# Mutations at the interface of a minibinder with a DUF424 protein

The target is a DUF424 domain-containing protein from Nitrososphaerota.

Target sequence: MYAARTTQYQGSLMIDICDLELIGSKLEQDSLAIDLTEAYFKQEVITQEQAGELLKKCAIANLVGDKIVGQALSMKMAKEVSVKRISGVPFLMIFKFQQK

Starting minibinder sequence: SEEAYERLRKAALRFVDKLVEKVGGKVKPRLEKQAEKLVKFPRGEPVAEAIIEAMYLIYFELMNILEAAGDKKGQQEAFKVFLKESKKVVLASE

Structure prediction before any mutation:
Amino acid sequence: MYAARTTQYQGSLMIDICDLELIGSKLEQDSLAIDLTEAYFKQEVITQEQAGELLKKCAIANLVGDKIVGQALSMKMAKEVSVKRISGVPFLMIFKFQQK
Amino acid sequence: SEEAYERLRKAALRFVDKLVEKVGGKVKPRLEKQAEKLVKFPRGEPVAEAIIEAMYLIYFELMNILEAAGDKKGQQEAFKVFLKESKKVVLASE
């Protein structure tokens, strides 16, 4: 189960998905602080299957946590080298914009 | 490299200015402070990916500030700016 936020503007779908157990955490590393708030992420609680469908449809994905990042990597949506870790927590951004 | 660092710093601060233009100047000191932290965070190339990561984390900080203030209109404007600017960075990188 994941906390998810979807945003759409002019035909572009952006998703923000965070492992549900991380909601309410404050991540701190090298004076950088990131607050994983319920208010931002928990627009809806979704299953692994629902997250898979959103990952296929989105133009932008912002993913936080071992479970959702692991799922995206297993689906070949991104390479492991693209994963950034903050306070041990993985973050993965996926952009599907076409080169013109 | 120093060129990559300066390019990242310039892009991050320019993005802060774009956000402030839409949501107001009260947030500027906090967003500039966040930008300076992000550009000092050790990372490798490529610079375009570093720019987008920094832009998202600045945007995310702003979204939390606006949520606490109950400023939903500001959140909509911040998203529009982030979407527009991130597309420019991605498309320009290729």

All structures and effects described here are computed predictions, and none has been checked by experiment.

## The central helix and its neighbours

In the first trial, Glu53→Phe, in helix 3 of the binder, is predicted to improve binding. The glutamate rests against target Met93, whereas the phenylalanine reaches Lys84, Ile86 and Phe91 on the target's strands. A nonpolar ring probably suits this largely hydrophobic patch better than a carboxylate, which is costly to remove from water. The mutation is carried forward, and this design becomes the reference, the best so far against which each new variant is compared.

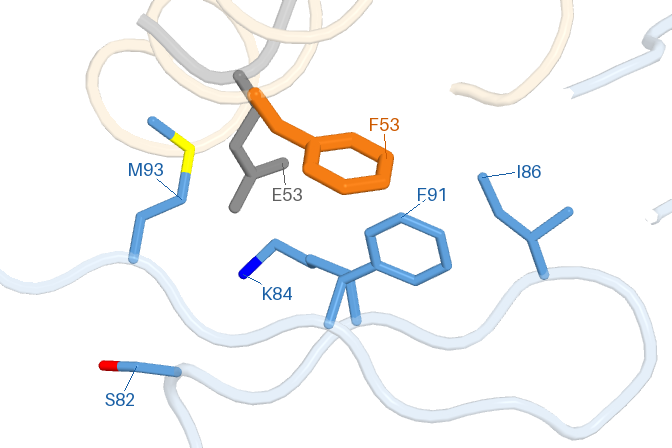
Glu53→Phe, with the old side chain in gray, the new one in orange and target residues, including Lys84, Ile86, Phe91 and Met93, in blue. These views use one predicted model apiece and draw its polar contacts as dashes; only those that persist from model to model count as bonds in the text.

Arg9→Leu/Met63→Lys is predicted to impair binding severely and is discarded. Binder position 9, in helix 1, has no consistent contact with the target in either form. In helix 3, Lys63 lies against target Tyr40 as the methionine does, but brings a positive charge close to target Arg5. Binder Tyr56 also loses its hydrogen bond to target Asp16. Charge repulsion is a plausible cause, although an effect of Leu9 on the binder's own fold cannot be excluded.

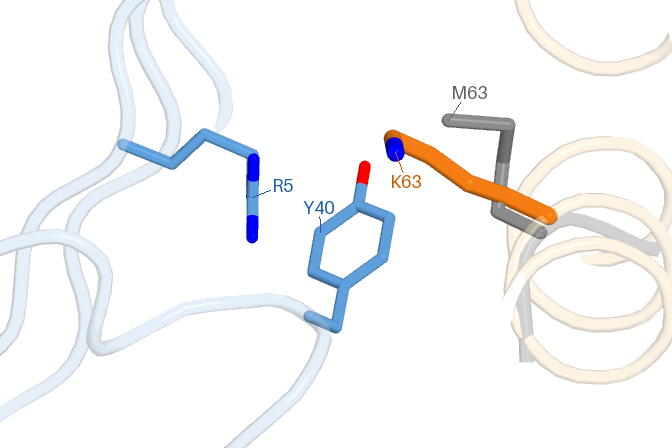
Met63→Lys beside target Arg5 and Tyr40.

A large predicted impairment of binding also follows Tyr56→His/Val90→Leu, so the reference stands. In helix 3, the histidine keeps the tyrosine's contacts with target Asn62 and Met93, but its hydrogen bond goes to Asn62 instead of target Asp16. In helix 4, Leu90 stays on target Phe95 while exchanging Phe97 for Gln98. Binder Phe53 also parts from target Phe91. Poorer packing against these aromatic residues may contribute, but the two mutations cannot be separated.

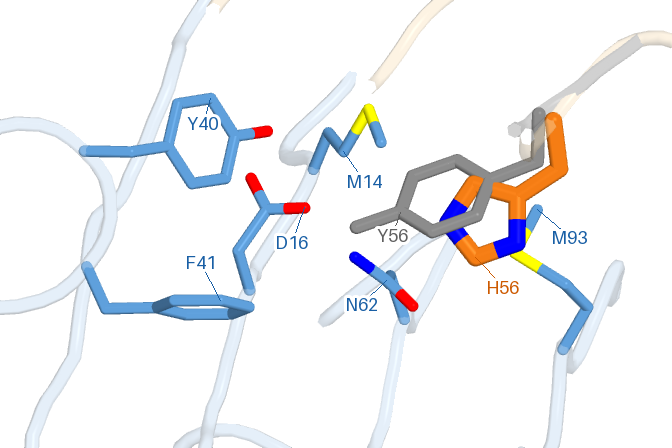
Tyr56→His among target residues including Asp16, Asn62 and Met93.

Gln34→Phe, in helix 2, leaves predicted binding essentially unchanged and is not retained. The glutamine only grazes target Leu32, Ala33 and Ile34, while the ring settles against Leu32 and Ile34. Binder Asn64 gains a hydrogen bond to the backbone of target Asp35, but binder Lys37 loses contact with target Leu32, so the gains and the loss may offset each other.

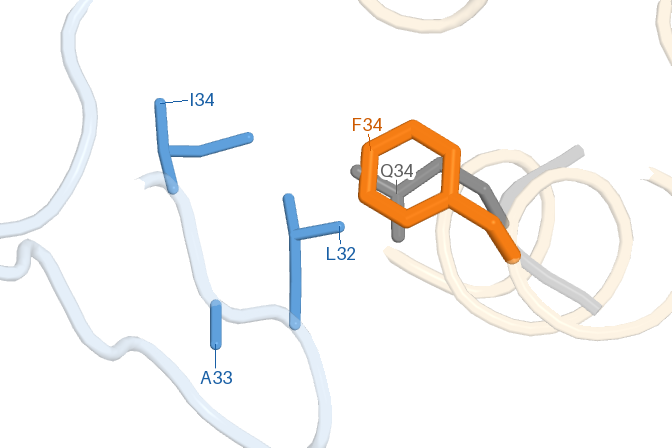
Gln34→Phe alongside target Leu32, Ala33 and Ile34.

Glu49→His, in helix 3, is likewise neutral for predicted binding, and the glutamate stays. Its salt bridge with target Lys84 gives way to a faint contact between the histidine and target Ser82. The ion pair may be worth little, as is common where water competes for the charges. Alternatively, new contacts of binder Tyr59 with target Met14 and binder Phe82 with target Phe95 may compensate.

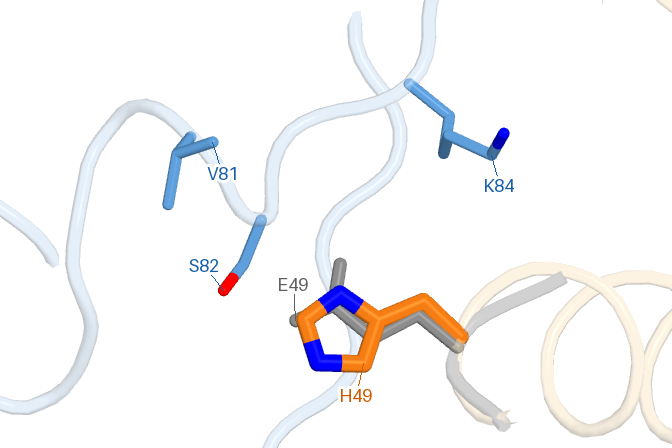
Glu49→His near target Val81, Ser82 and Lys84.

## Packing along helices 3 and 4

The pair Asn64→Gln/Ser86→Val is predicted to impair binding and is dropped. In helix 3, Gln64 preserves the asparagine's hydrogen bond to target Thr37, adds bonds to the target backbone at Asp35 and Thr37, and leans on Thr37 and Tyr40. In helix 4, Val86 extends the serine's contact with target Phe95 to Phe97. Binder Glu67 even gains a salt bridge with target Arg5. These added contacts do not explain the decline.

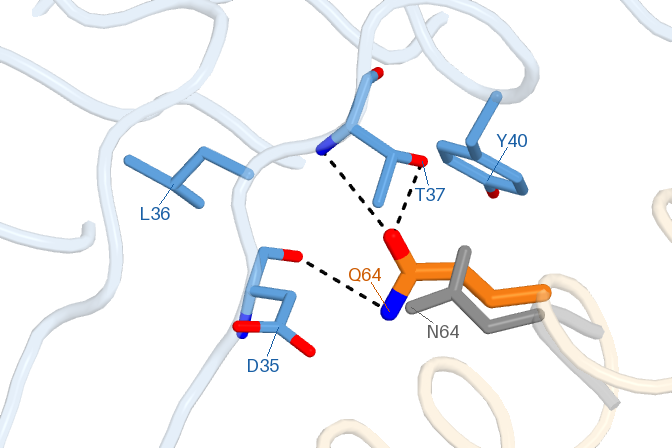
Asn64→Gln with target Asp35, Leu36, Thr37 and Tyr40.

With Gln34→Met/Phe53→Tyr, predicted binding is impaired, and neither mutation is kept. Met34 meets target Leu32, while binder Lys37 again loses its contact there. Tyr53 holds on to target Lys84 and Ile86 but no longer engages Phe91. The added hydroxyl may fit poorly in this hydrophobic patch. The tolerance of position 34 for phenylalanine supports that reading without ruling out an effect of methionine.

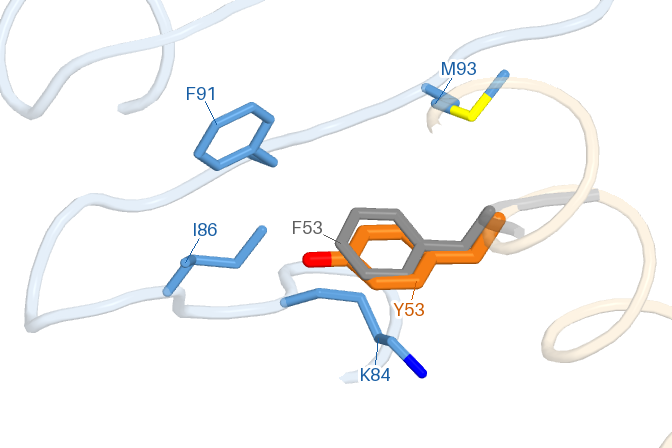
Phe53→Tyr facing target Lys84, Ile86, Phe91 and Met93.

Ser86→Val/Lys87→Leu, both in helix 4, is predicted to impair binding, leaving the reference in place. Each position keeps its partner, target Phe95 for position 86 and target Phe97 for position 87, but binder Leu83 loses touch with Phe97. Val86 is now common to two unfavorable pairs. Its β-branched side chain is not ideal in a helix and could be responsible, though neither trial isolates it.

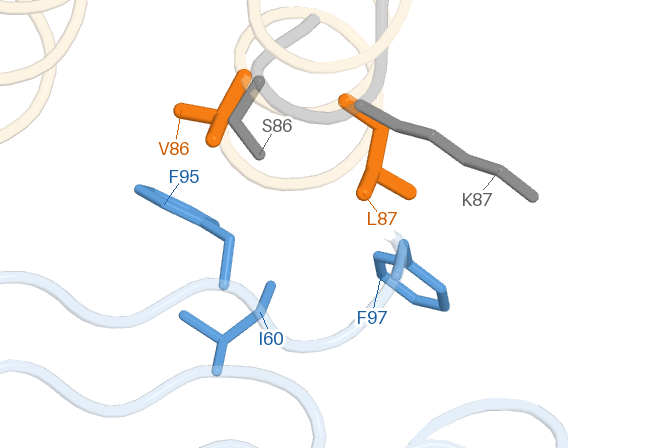
Ser86→Val/Lys87→Leu with target Ile60, Phe95 and Phe97.

Phe53→Trp/Leu83→Phe also impairs predicted binding and is set aside. The tryptophan contacts the same target residues as Phe53, namely Lys84, Ile86 and Phe91. In helix 4, Phe83 retains the leucine's contacts with target Tyr9, Ile60 and Phe97 and adds Ser12. Elsewhere, binder Lys37 and Glu45 lose their packing against target Leu32 and Lys84, respectively, and the hydrogen bond from binder Tyr56 to target Asp16 disappears. One or both larger side chains may keep the rest of the binder from seating closely.

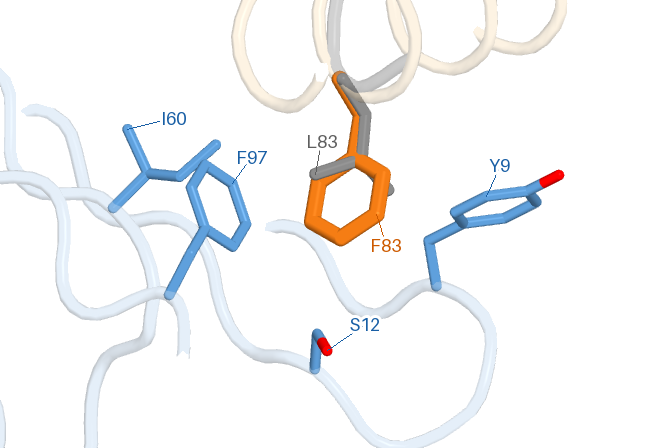
Leu83→Phe among target Tyr9, Ser12, Ile60 and Phe97.

## Helix 4 and the target's strands

Binding is predicted to be impaired by Phe79→Gly/Lys80→Arg, which is not adopted. Binder Phe79 spans target Thr7, Tyr9 and Met14, whereas glycine leaves only a marginal contact with Tyr9. Arg80 lies against target Tyr9 much as the lysine does, and binder Leu83 loses target Phe97. Glycine seems the likelier cause, since it both removes a broad nonpolar surface and tends to destabilize helices, but it is not tested alone.

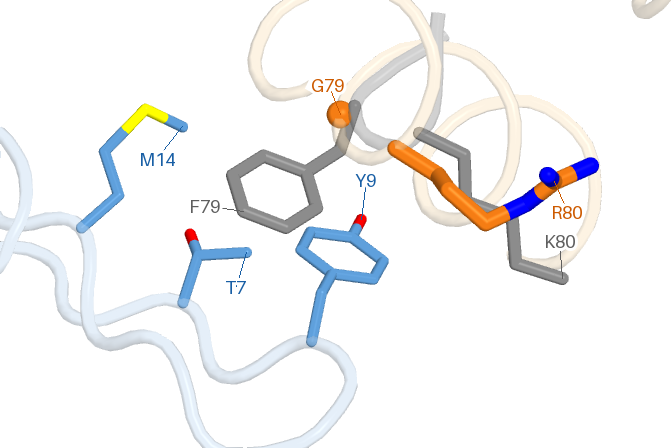
Phe79→Gly/Lys80→Arg opposite target Thr7, Tyr9 and Met14.

Phe82→Arg/Leu91→Ala is predicted to impair binding, so both original residues remain. At position 82, packing against target Met14 is traded for a hydrogen bond to target Asn62, and binder Tyr56 loses its bond to target Asp16. Ala91 gives up the leucine's contact with target Gln99 and finds no stable replacement. The cost could come from placing a charge among nonpolar side chains, from the reduced packing at position 91, or from both.

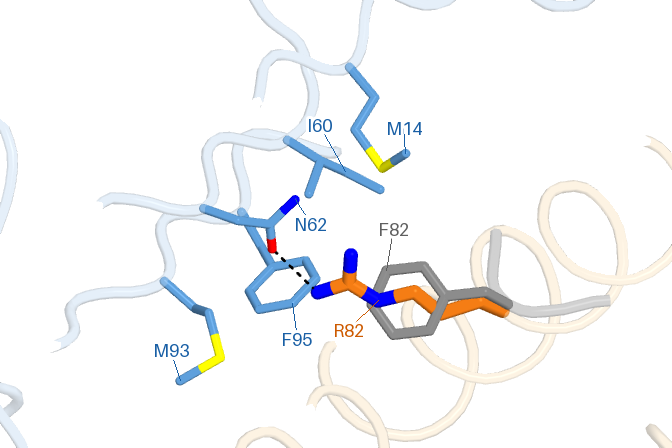
Phe82→Arg with target Met14, Ile60, Asn62, Met93 and Phe95.

Gln75→Lys makes no appreciable difference to predicted binding and is not carried forward. The glutamine merely brushes target Arg5, and the lysine has no lasting contact with the target. Unlike Lys63 in the earlier variant, this side chain can presumably keep its charge away from the arginine.

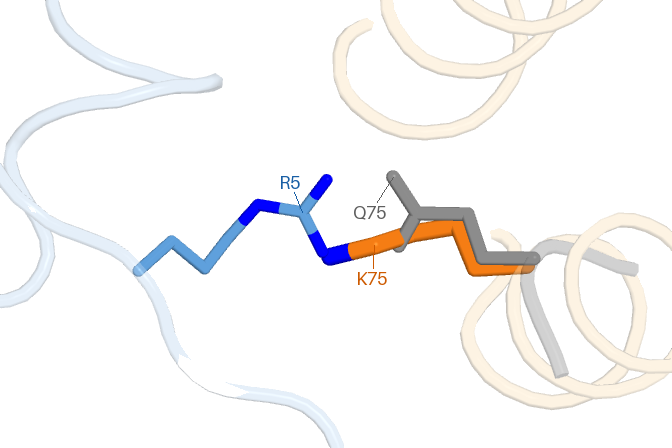
Gln75→Lys near target Arg5.

## Helix 3 and the C-terminal region

Tyr59→Arg, in helix 3, impairs predicted binding and is rejected. The tyrosine makes only light contact with target Met14 and Tyr40. The arginine forms a salt bridge with target Asp16 and both packs against and hydrogen-bonds to Tyr40. Among other shifts, binder Lys37 separates from target Ser31 and Leu32. The new polar bonds may fail to repay the cost of stripping water from the arginine, though the contacts alone do not establish a cause.

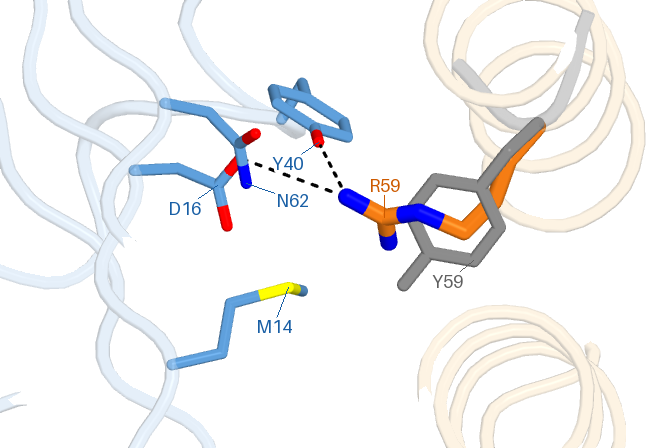
Tyr59→Arg beside target Met14, Asp16, Tyr40 and Asn62.

Ile52→Leu/Glu94→Gln is predicted to improve binding, and both mutations enter the reference. In helix 3, Leu52 keeps the isoleucine's contact with target Phe95 but leaves target Met93, which binder Phe53 now engages. At the binder's C-terminus, where glutamate has no regular partner, Gln94 hydrogen-bonds to the backbone of target Phe97. Binder Phe82 and Leu83 also pick up target Phe95 and Ser12, respectively. The new bond and leucine's greater preference for helices could each help, and their shares are unresolved.

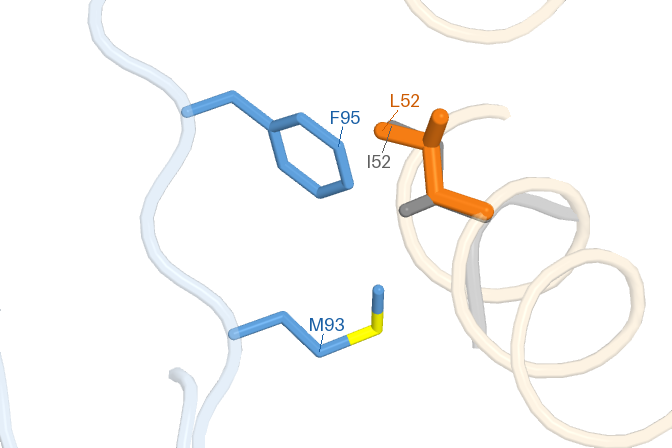
Ile52→Leu next to target Met93 and Phe95.

Relative to this reference, Phe82→Met/Leu91→Met is predicted to impair binding and is not kept. Binder Phe82 contacts target Met14 and Phe95, but Met82 only skims target Met93. Similarly, the packing of binder Leu91 against target Phe97 and Gln99 fades to glancing contacts, and binder Gln94 loses its bond to the target backbone. Hydrophobicity alone appears insufficient, as flexible methionines may fill these sites less well than a ring and a branched chain.

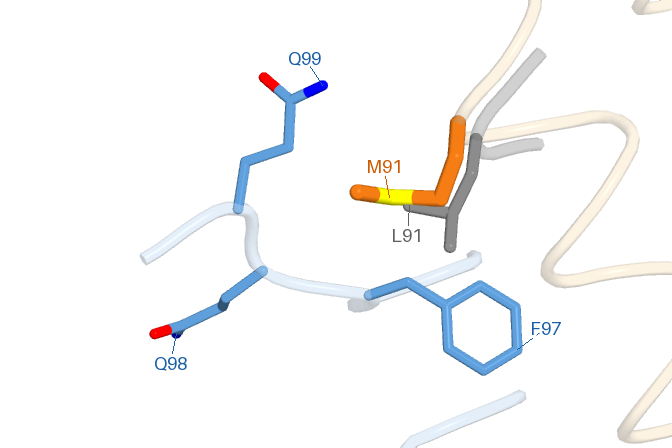
Leu91→Met alongside target Phe97, Gln98 and Gln99.

Phe60→Leu/Glu67→Ile, both in helix 3, improves predicted binding and gives the new reference. The smaller Leu60 keeps target Tyr40 and Phe41 while releasing Ile34 and Asp35. Where Glu67 hardly reaches target Ala39, Ile67 sits against both Ala39 and Tyr40. In helix 2, binder Gln34 and Lys37 gain hydrogen bonds to the target backbone at Ala33 and Ser31, respectively. Better nonpolar coverage of target Tyr40 and a reseating of the binder may outweigh a few contacts lost elsewhere, but neither mutation can be credited alone.

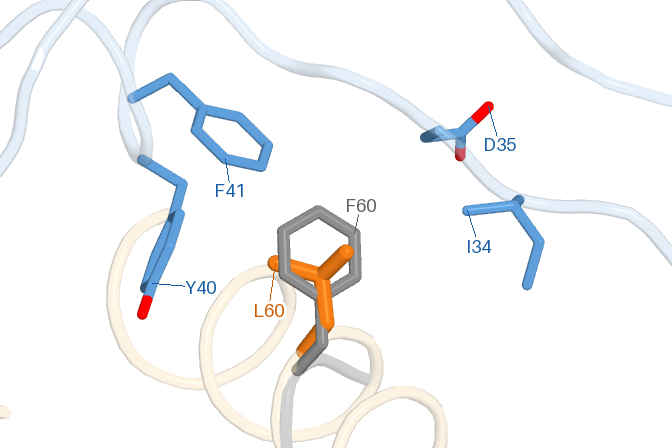
Phe60→Leu with target Ile34, Asp35, Tyr40 and Phe41.

Glu49→His/Tyr56→Gln leaves predicted binding about level, and the reference is unchanged. His49 forfeits the glutamate's salt bridge with target Lys84 and its hydrogen bond to target Ser82. Gln56 loses the tyrosine's bond to target Asp16 but still lies against target Asn62 and Met93, while binder Phe82 gains target Ile60 and Phe95. These polar links therefore seem dispensable, which argues against blaming the earlier declines solely on the lost Asp16 bond.

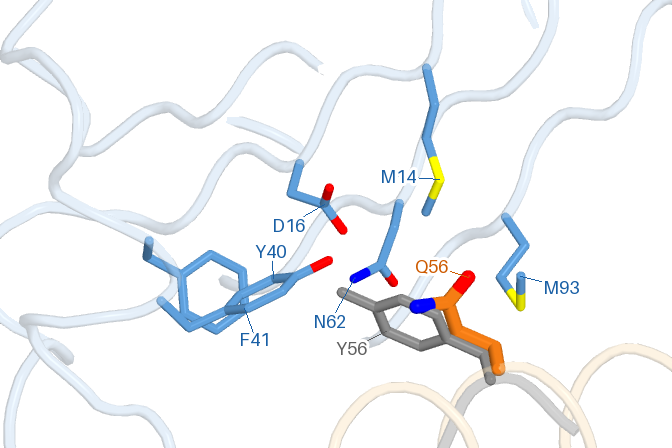
Tyr56→Gln among target residues including Met14, Asp16, Asn62 and Met93.

## The interface as a whole

The best design overall carries Ile52→Leu/Glu53→Phe/Phe60→Leu/Glu67→Ile/Glu94→Gln, which together are predicted to improve binding greatly over the start.

Final minibinder sequence: SEEAYERLRKAALRFVDKLVEKVGGKVKPRLEKQAEKLVKFPRGEPVAEAILFAMYLIYLELMNILIAAGDKKGQQEAFKVFLKESKKVVLASQ

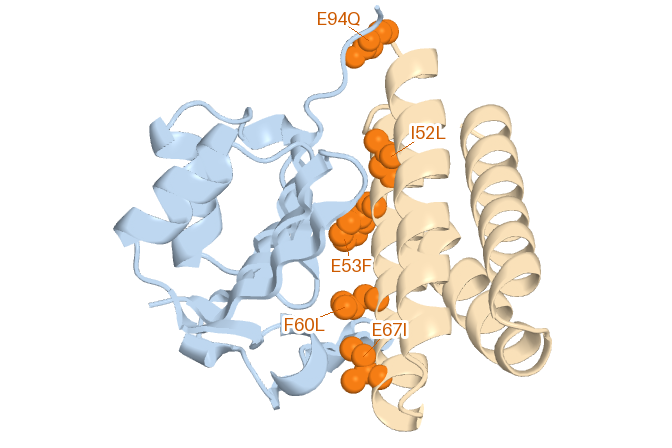
The final complex, with the target in pale blue, the binder in pale orange and the side chains that differ from the start as orange spheres.

The predictions favor a closely fitted, mostly nonpolar face on binder helices 3 and 4. The clearest preference is for phenylalanine over glutamate at position 53, against target Lys84, Ile86, Phe91 and Met93. Paired mutations support Leu60 with Ile67 around target Tyr40, and Leu52 near target Phe95 with a neutral Gln94 that bonds to the target backbone. They also suggest keeping binder Met63, the aromatic rings at 79 and 82 over target Met14, and the aliphatic side chains at 83, 90 and 91 around target Phe97. Binder positions 34, 49 and 75 appear more permissive.

The predictions disfavor arginine at binder position 59 and, less certainly because the mutations are paired, positive charge at 63 or 82, glycine at 79, valine at 86 and larger side chains than those retained at 53 and 83. Histidine at 56 combined with leucine at 90 is particularly unfavorable. Additional hydrogen bonds and salt bridges do not reliably improve predicted binding, and the fit of nonpolar side chains appears to be the better guide for this target.